Scientist: The target is a bacterial lipoic acid-binding regulatory protein, with this sequence: MTEKTTPTPRPEKPEIDYPCNWVYKVIGEDIQILKELIVTACAPANVSITHSNSSSGGKYHSLNAVLLVESEEMRLQIYELLKSHPAVKIVL

The starting minibinder is: QEEIEDFEDVIDIIDLTLDNLISDESPYYNPRVPGQIFEFVLTQSREVIEEVIDYLIKYAFDRPFEREPELFDIIISLIEKLREKLQ

The two are predicted to dock like this:
């Protein structure tokens, strides 16, 4: 019983086909703390963390957290966990 | 000497955020990002907010509206909201 059993959703939202690889961009000051909180937020799923770029002053960093998300509920739950942490300035 | 460093930190965060917003990992922009930027900027002094407005105006007009017309609209909306708060 998948999307085929329900009416076609309204076109104002893009459709995301799950499961898919998703990238969160997590911006903050302390790379070590950011890596730890990303692993915790994504557990037990495996997450690949890479450094993307840093601000021109070198003080702020963007990390890419890539993992397989299996549903929209999972994607949004991880987003909220990351956003709620005080070490995180912005989550994309 | 109050907040020159605070201004540079604020601009660094905003600049980094905007550069990462145009990533193609999502087929649509995250509507929560403008709110995060707005709340972050409102915690700053009036002088910093005014400098952020100047920065956003420059950012919007230095970047063509080619593939990201929604980003331009987001930036303009942020500018308008910030100017309203300064009144």
């Amino acid at each position: 019983m998948t999307e085929k059993t329900t009416p076609t959703p309204r076109p104002e939202k893009p459709e995301i086909d799950y499961p898919c690889n998703w990238v969160y961009k997590v911006i903050g000051e302390d790379i070590q703390i950011l890596k730890e909180l990303i692993v915790t937020a994504c557990a037990p799923a495996n997450v690949s963390i890479t450094h993307s770029n840093s601000s021109s002053g070198g003080k702020y960093h963007s990390l890419n957290a890539v993992l397989l998300v299996e549903s929209e509920e999972m994607r949004l739950q991880i987003y909220e966990l990351l956003k709620s942490h005080p070490a995180v300035k912005i989550v994309l | 000497q109050e907040e020159i460093e605070d201004f540079e930190d604020v601009i660094d965060i905003i600049d980094l955020t905007l550069d990462n917003l145009i990533s193609d990992e999502s087929p649509y922009y995250n509507p929560r990002v403008p709110g995060q930027i707005f709340e972050f900027v409102l915690t700053q002094s009036r002088e910093v907010i005014e400098e952020v407005i100047d920065y956003l105006i420059k950012y919007a007009f230095d970047r063509p509206f080619e593939r990201e017309p929604e980003l331009f609209d987001i930036i303009i909306s942020l500018i308008e909201k910030l100017r309203e708060k300064l009144q």

Colleague: All structures and changes in binding here are computed predictions, unconfirmed by measurement.

Scientist: What happens if the binder has threonine in place of Asp12, lysine in place of Ser26 and tryptophan in place of Tyr28?

Colleague: That variant is a poorer predicted binder, with no reliable placement on the target. Asp12 rests against target Ser55 and Tyr60, and Tyr28 against target Pro14. Disturbing either might matter.

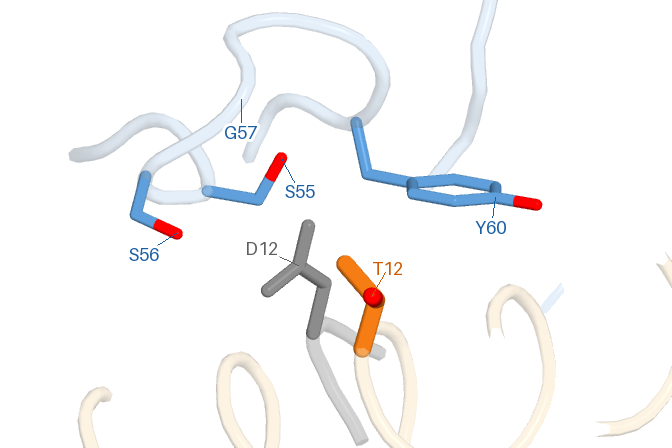
Threonine in place of Asp12 near target Ser55 and Tyr60, with the old side chain gray, the new orange and target residues blue. Each close-up shows one of several predicted models, with close polar atoms joined by dashes; only those that persist from model to model count as bonds in the text.

Scientist: And isoleucine in place of Asp24, arginine in place of Pro27 and phenylalanine in place of Tyr29?

Colleague: This is a better predicted binder and becomes the baseline. These loop positions had no lasting target contact, but Ile24 now lies against target Lys25 and Leu92, plausibly because lysine's carbon chain and leucine offer a hydrophobic surface. Binder Asn20 also gains a hydrogen bond to target Ser52.

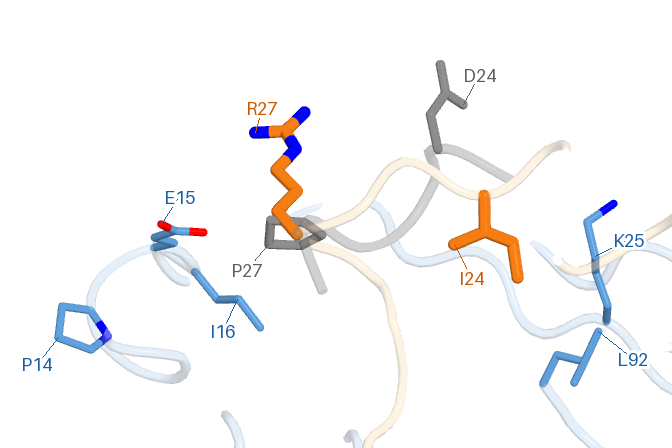
Isoleucine in place of Asp24 and arginine in place of Pro27, with target Pro14, Lys25 and Leu92.

Scientist: What about asparagine in place of Leu16, glutamine in place of Asn20 and methionine in place of Tyr28?

Colleague: It is a much poorer predicted binder, and its position is uncertain. In the baseline's first helix, Leu16 nestles among target Ile27, Tyr60 and their neighbors, while Asn20 hydrogen-bonds to target Lys25, Ser52, Asn53 and Ser62. Making one polar and the other longer may spoil both fits. Tyr28, lying on target Trp22, changes too.

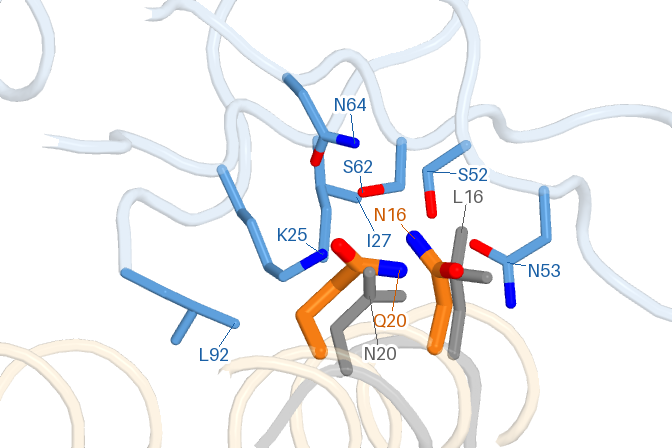
Asparagine in place of Leu16 and glutamine in place of Asn20, overlaid on the baseline pose near target Ile27 and Ser62.

Scientist: How about lysine in place of Glu8, glutamate in place of Ser23 and glutamate in place of Arg32?

Colleague: We get a better predicted binder, and all three carry forward. Glu23 forms a salt bridge with target Lys25, which serine only grazed. In the second helix, Glu32 keeps arginine's packing on target Tyr79, adds a hydrogen bond to it and pairs with target Lys83. These gains may outweigh repulsion from target Glu80. Lys8 makes no consistent contact here.

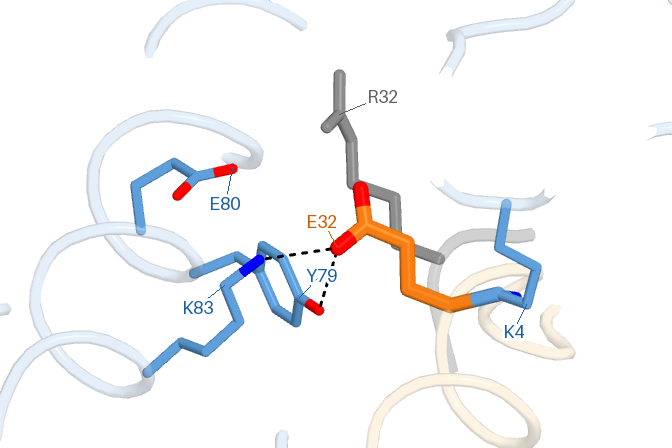
Glutamate in place of Arg32, with target Tyr79, Glu80 and Lys83.

Scientist: Suppose we put tyrosine in place of Asp9, tyrosine in place of Thr17 and tryptophan in place of Ile37?

Colleague: The variant is a far poorer predicted binder, without a dependable pose. Asp9's salt bridge to target Lys59 cannot survive a neutral replacement. Thr17 and Ile37 only brush target Ile90, and large rings might crowd that area.

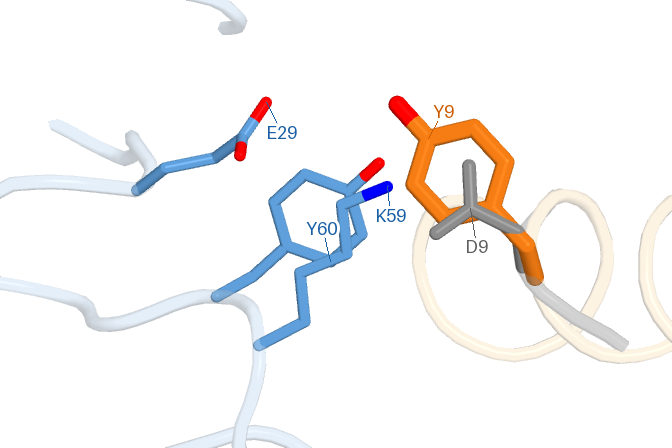
Tyrosine in place of Asp9, overlaid on the baseline pose near target Lys59 and Tyr60.

Scientist: And valine in place of Ile13, leucine in place of Asn20 and glutamine in place of Glu23?

Colleague: That makes a much poorer predicted binder, with no trustworthy pose. Leucine cannot supply Asn20's side-chain hydrogen bonds, glutamine lacks the charge to pair with target Lys25, and valine shortens a side chain touching target Ile27, Tyr60 and Ile90. Their effects cannot be separated.

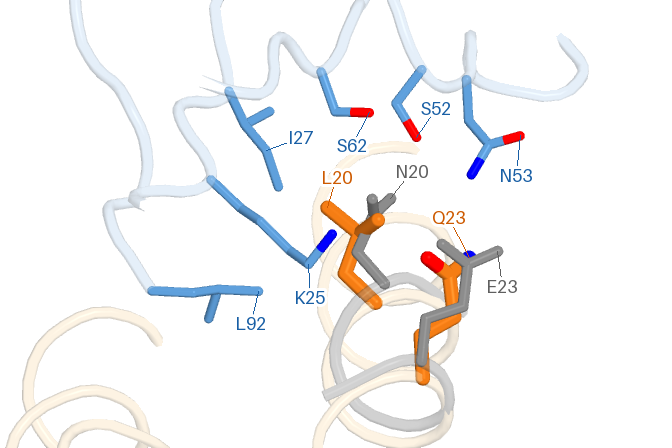
Leucine in place of Asn20 and glutamine in place of Glu23, with target Lys25, Asn53 and Ser62.

Scientist: What does alanine in place of Asn20 do, with glutamate in place of Ser26 and aspartate in place of Phe29?

Colleague: The result is a poorer predicted binder. Ala20 still touches target Lys25 but loses the hydrogen bonds, while the new loop acids merely graze target Lys13. The binder shifts, and its Asp12 loses hydrogen bonds to target Ser55 and Ser56.

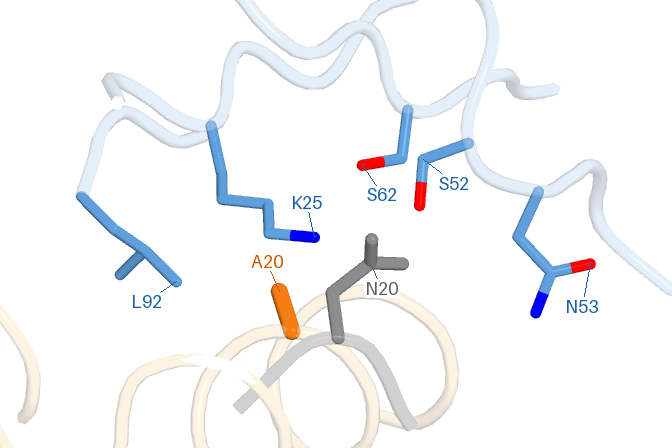
Alanine in place of Asn20, with target Lys25, Ser52, Asn53 and Ser62.

Scientist: How does leucine in place of Gln36 fare, with glycine in place of Lys81?

Colleague: It is a poorer predicted binder. Gln36 hydrogen-bonds to target Tyr79 and the backbone of target Val91, which leucine's side chain cannot do; Leu36 leans on target Lys83 instead. Position 81 is off the interface, though glycine could weaken its helix.

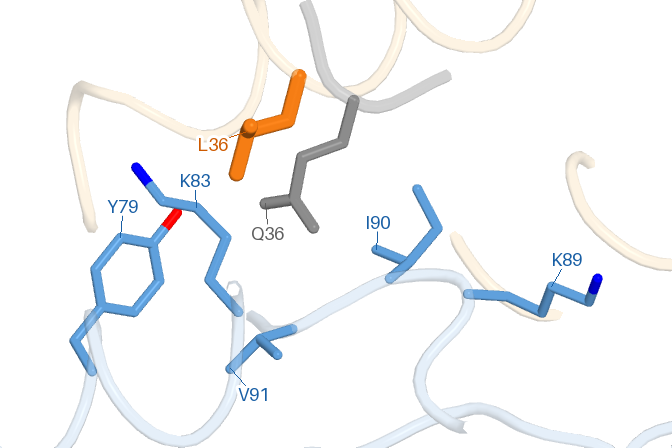
Leucine in place of Gln36, with target Tyr79, Lys83 and Val91.

Scientist: What about phenylalanine in place of Leu16 and glutamate in place of Ile37?

Colleague: This pair gives a far poorer predicted binder that cannot be placed with confidence. The ring may strain Leu16's site, or a charge may be unwelcome beside hydrophobic target Ile90.

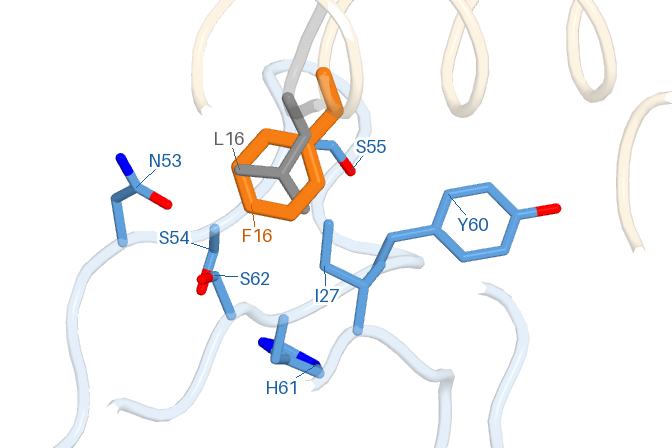
Phenylalanine in place of Leu16, with target Ile27, Tyr60 and Ser62.

Scientist: And phenylalanine in place of Leu16 with alanine in place of Gly35 and glutamate in place of Phe40?

Colleague: That is a poorer predicted binder. Phe16 keeps leucine's contacts, so the ring can be accommodated, which casts suspicion on Glu37 in the previous variant. Here Glu40 gives up phenylalanine's packing on target Tyr60, binder Asp12 loses backbone hydrogen bonds to target Ser56 and Gly57, and Ala35 stays clear of the target.

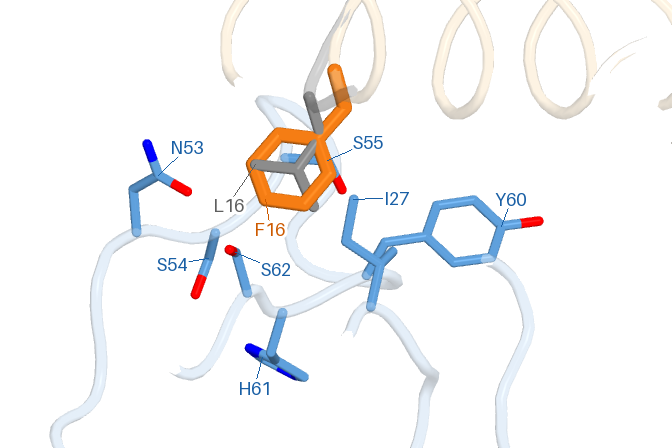
Phenylalanine in place of Leu16, among target Ile27, Asn53, Tyr60 and His61.

Scientist: What if alanine in place of Asn20 comes with valine in place of Tyr28 and valine in place of Asn30?

Colleague: Then it is a much poorer predicted binder. Val28 still touches target Trp22, but besides Asn20's hydrogen bonds, the binder loses loop residue Asn30's bond to the backbone of target Val91 and its packing on target Tyr79. The pose moves, perhaps because both anchors are gone.

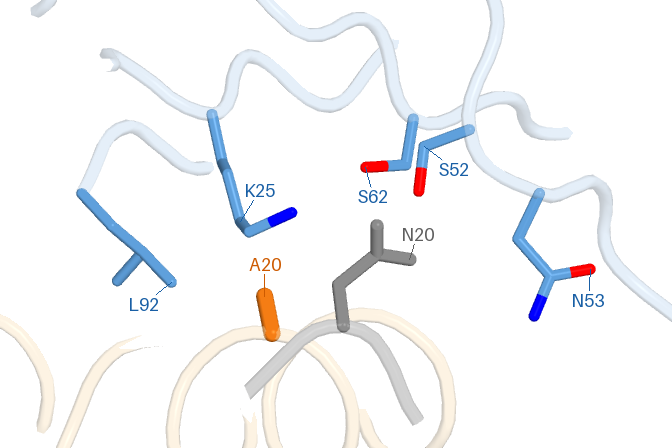
Alanine in place of Asn20, beside target Lys25, Asn53 and Ser62.

Scientist: And alanine in place of Asn20, serine in place of Asn30 and glutamate in place of Tyr55?

Colleague: Again we have a much poorer predicted binder with a shifted pose. Serine is polar but perhaps too short, since it keeps none of Asn30's contacts, and binder position 55 is off the interface. Both variants lacking the two asparagines fall further than the one that changes Asn20 but keeps Asn30, suggesting Asn30 matters.

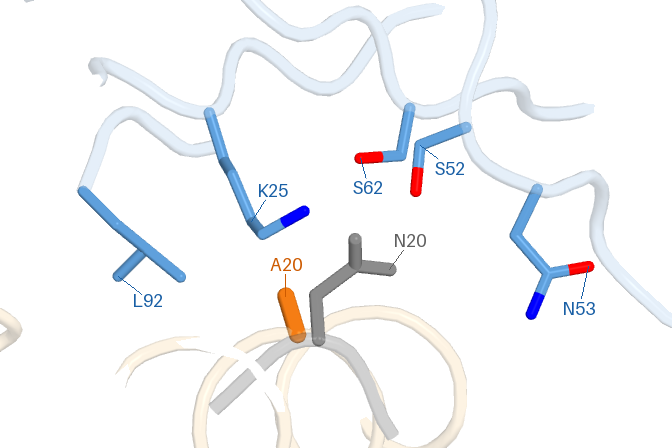
Alanine in place of Asn20, near target Lys25, Ser52 and Leu92.

Scientist: What comes of tyrosine in place of Glu5, isoleucine in place of Phe40 and leucine in place of Glu70?

Colleague: The variant is a better predicted binder and takes over as baseline. Tyr5 makes a new contact against target Lys89, and binder Glu3 gains a salt bridge to that lysine. Ile40 trades target Tyr60 for Ile90, a natural hydrophobic partner, while Leu70 makes no lasting contact. The gains apparently offset hydrogen bonds lost by binder Asp9 and Asp12.

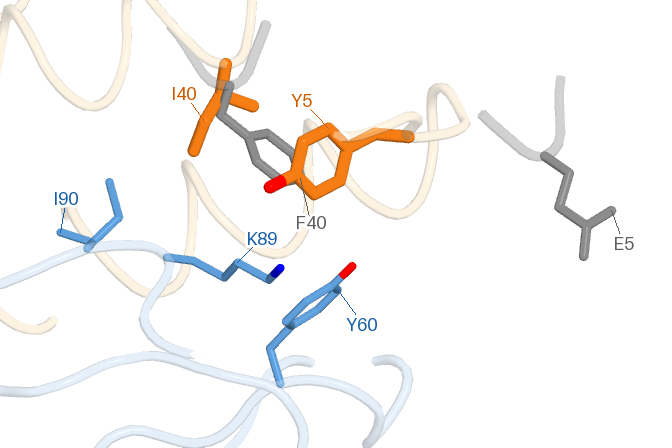
Isoleucine in place of Phe40 and tyrosine in place of Glu5, with target Tyr60, Lys89 and Ile90.

Scientist: How about arginine in place of Glu3 and arginine in place of Leu16?

Colleague: They yield a far poorer predicted binder. Arg3 turns the salt bridge with target Lys89 into a meeting of like charges. Arg16 still touches target Ile27 and Tyr60 and hydrogen-bonds to target Ser56, but abandons the rest of leucine's site.

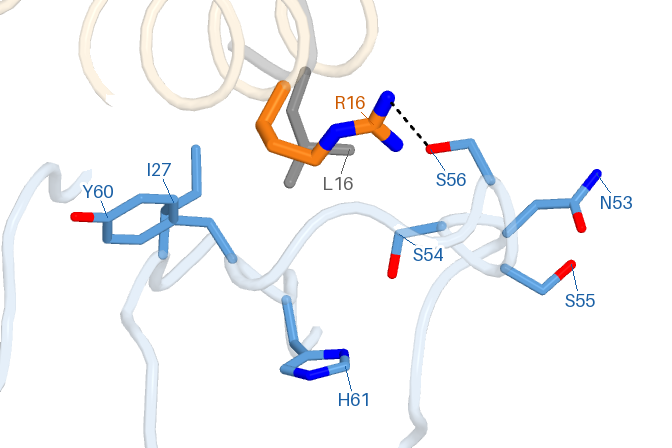
Arginine in place of Leu16, with target Ile27, Ser56 and Tyr60.

Scientist: And phenylalanine in place of Asp9, tyrosine in place of Asp12 and threonine in place of Ile40?

Colleague: This is a much poorer predicted binder, lacking a reliable pose. The salt bridge to target Lys59 is no longer possible, both rings may crowd the target loop around Tyr60, and threonine offers target Ile90 less hydrophobic surface.

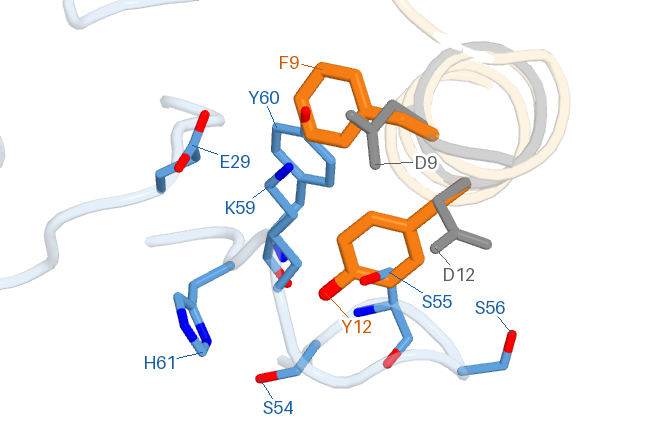
Tyrosine in place of Asp12 and phenylalanine in place of Asp9, overlaid on the baseline pose near target Lys59 and Tyr60.

Scientist: What about tyrosine in place of Asn20 and leucine in place of Glu39?

Colleague: It comes out a far poorer predicted binder, and its placement is doubtful. Glu39 has no regular target contact, so the likelier cause is a bulky ring where the compact Asn20 amide makes its hydrogen bonds.

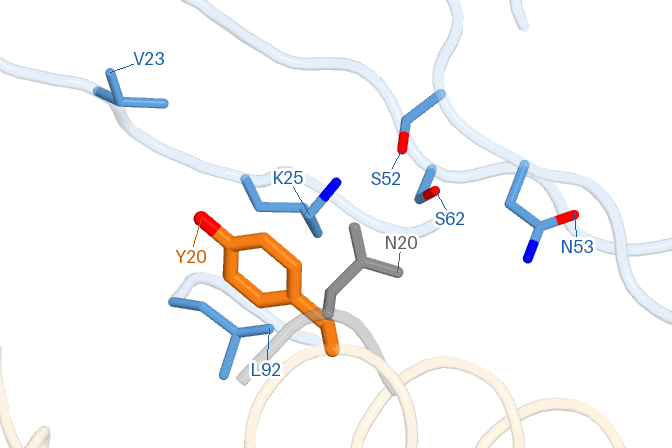
Tyrosine in place of Asn20, with target Lys25, Asn53 and Ser62.

Scientist: Suppose we have phenylalanine in place of Leu18 and glutamine in place of Glu23?

Colleague: That is a better predicted binder, and both replacements join the baseline. Gln23 hydrogen-bonds to target Lys25 and still packs against it, so a salt bridge seems dispensable there. Binder Asn20 regains its bond to target Ser52. Phe18 makes no lasting target contact, so the contacts don't reveal its role.

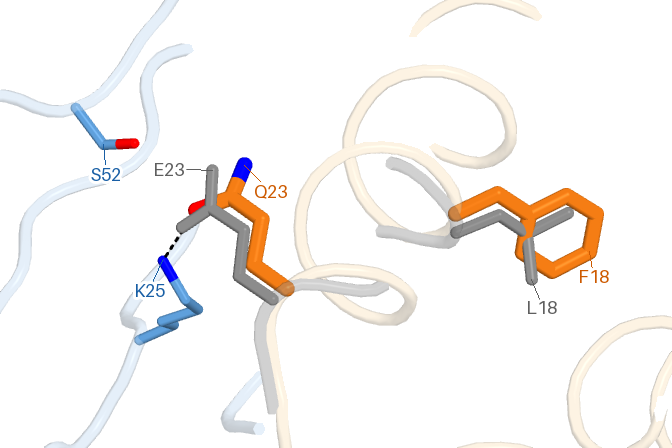
Glutamine in place of Glu23 and phenylalanine in place of Leu18, with target Lys25 and Ser52.

Scientist: And alanine in place of Asn20, glutamine in place of Glu32 and leucine in place of Ile74?

Colleague: The combination is a poorer predicted binder. Ala20 again forfeits the hydrogen bonds. Gln32 keeps its hold on target Tyr79 and escapes repulsion from target Glu80, but loses the salt bridge to target Lys83. Leu74 is off the interface.

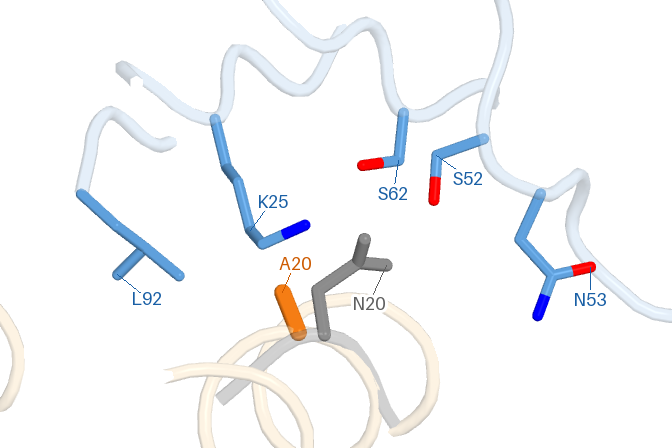
Alanine in place of Asn20, facing target Lys25, Ser52, Asn53 and Ser62.

Scientist: What happens with aspartate in place of Ser26 and phenylalanine in place of Ile37?

Colleague: It is a poorer predicted binder. Phe37 packs against target Ile90 more fully than isoleucine does, Asp26 grazes target Pro14, and binder Thr17 and Leu21 reach target Leu92. These added contacts don't explain the decline.

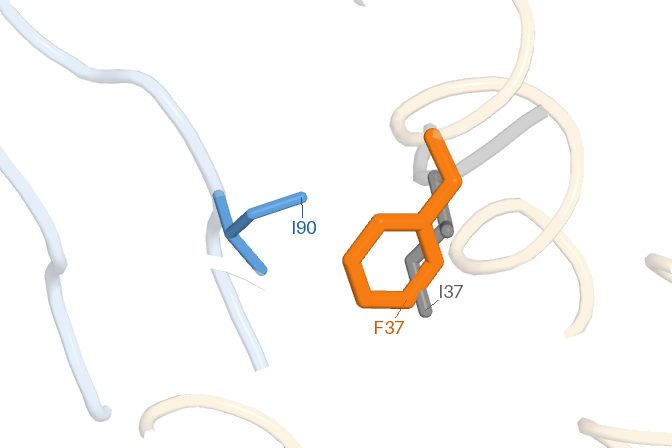
Phenylalanine in place of Ile37, beside target Ile90.

Scientist: Which design is best overall?

Colleague: The baseline that gained Phe18 and Gln23, a far better predicted binder than the start, with a confidently modelled interface: QEEIYDFKDVIDIIDLTFDNLIQIESRYFNPEVPGQIFEIVLTQSREVIEEVIDYLIKYAFDRPFEREPLLFDIIISLIEKLREKLQ

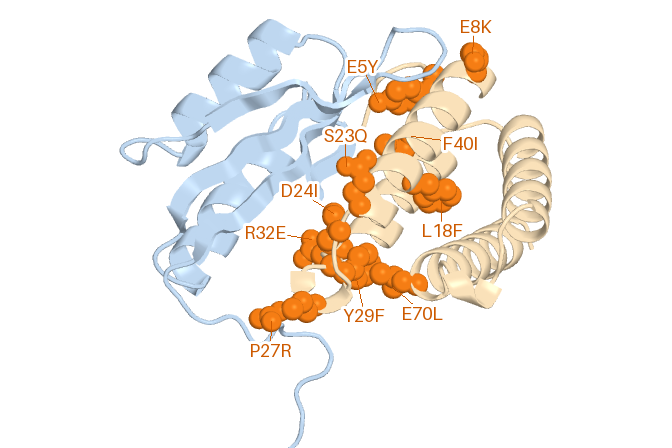
The whole final complex, with the target pale blue, the binder pale orange and side chains that differ from the start as orange spheres.

Scientist: So what does this target want from a binder?

Colleague: Replacements come in groups, so individual preferences are inferences. The predictions favor leucine at binder position 16, against target Ile27 and Tyr60, and asparagine at 20, bonding to target Lys25, Ser52, Asn53 and Ser62. Binder Asn30 and Gln36 supply amides for the backbone of target Val91, while Asp12 suits the target loop at Ser55 and Ser56.

They also favor acids at binder positions 3, 9 and 32, facing target Lys89, Lys59 and Lys83 respectively, and a long polar side chain at 23 for target Lys25. Binder Tyr5, Ile24 and Ile40 add packing on target Lys89, Leu92 and Ile90 respectively.

They argue against replacing Asn20, putting polar or charged residues at binder position 16, placing a positive charge beside target Lys89, or introducing rings at binder positions 9, 12 and 37.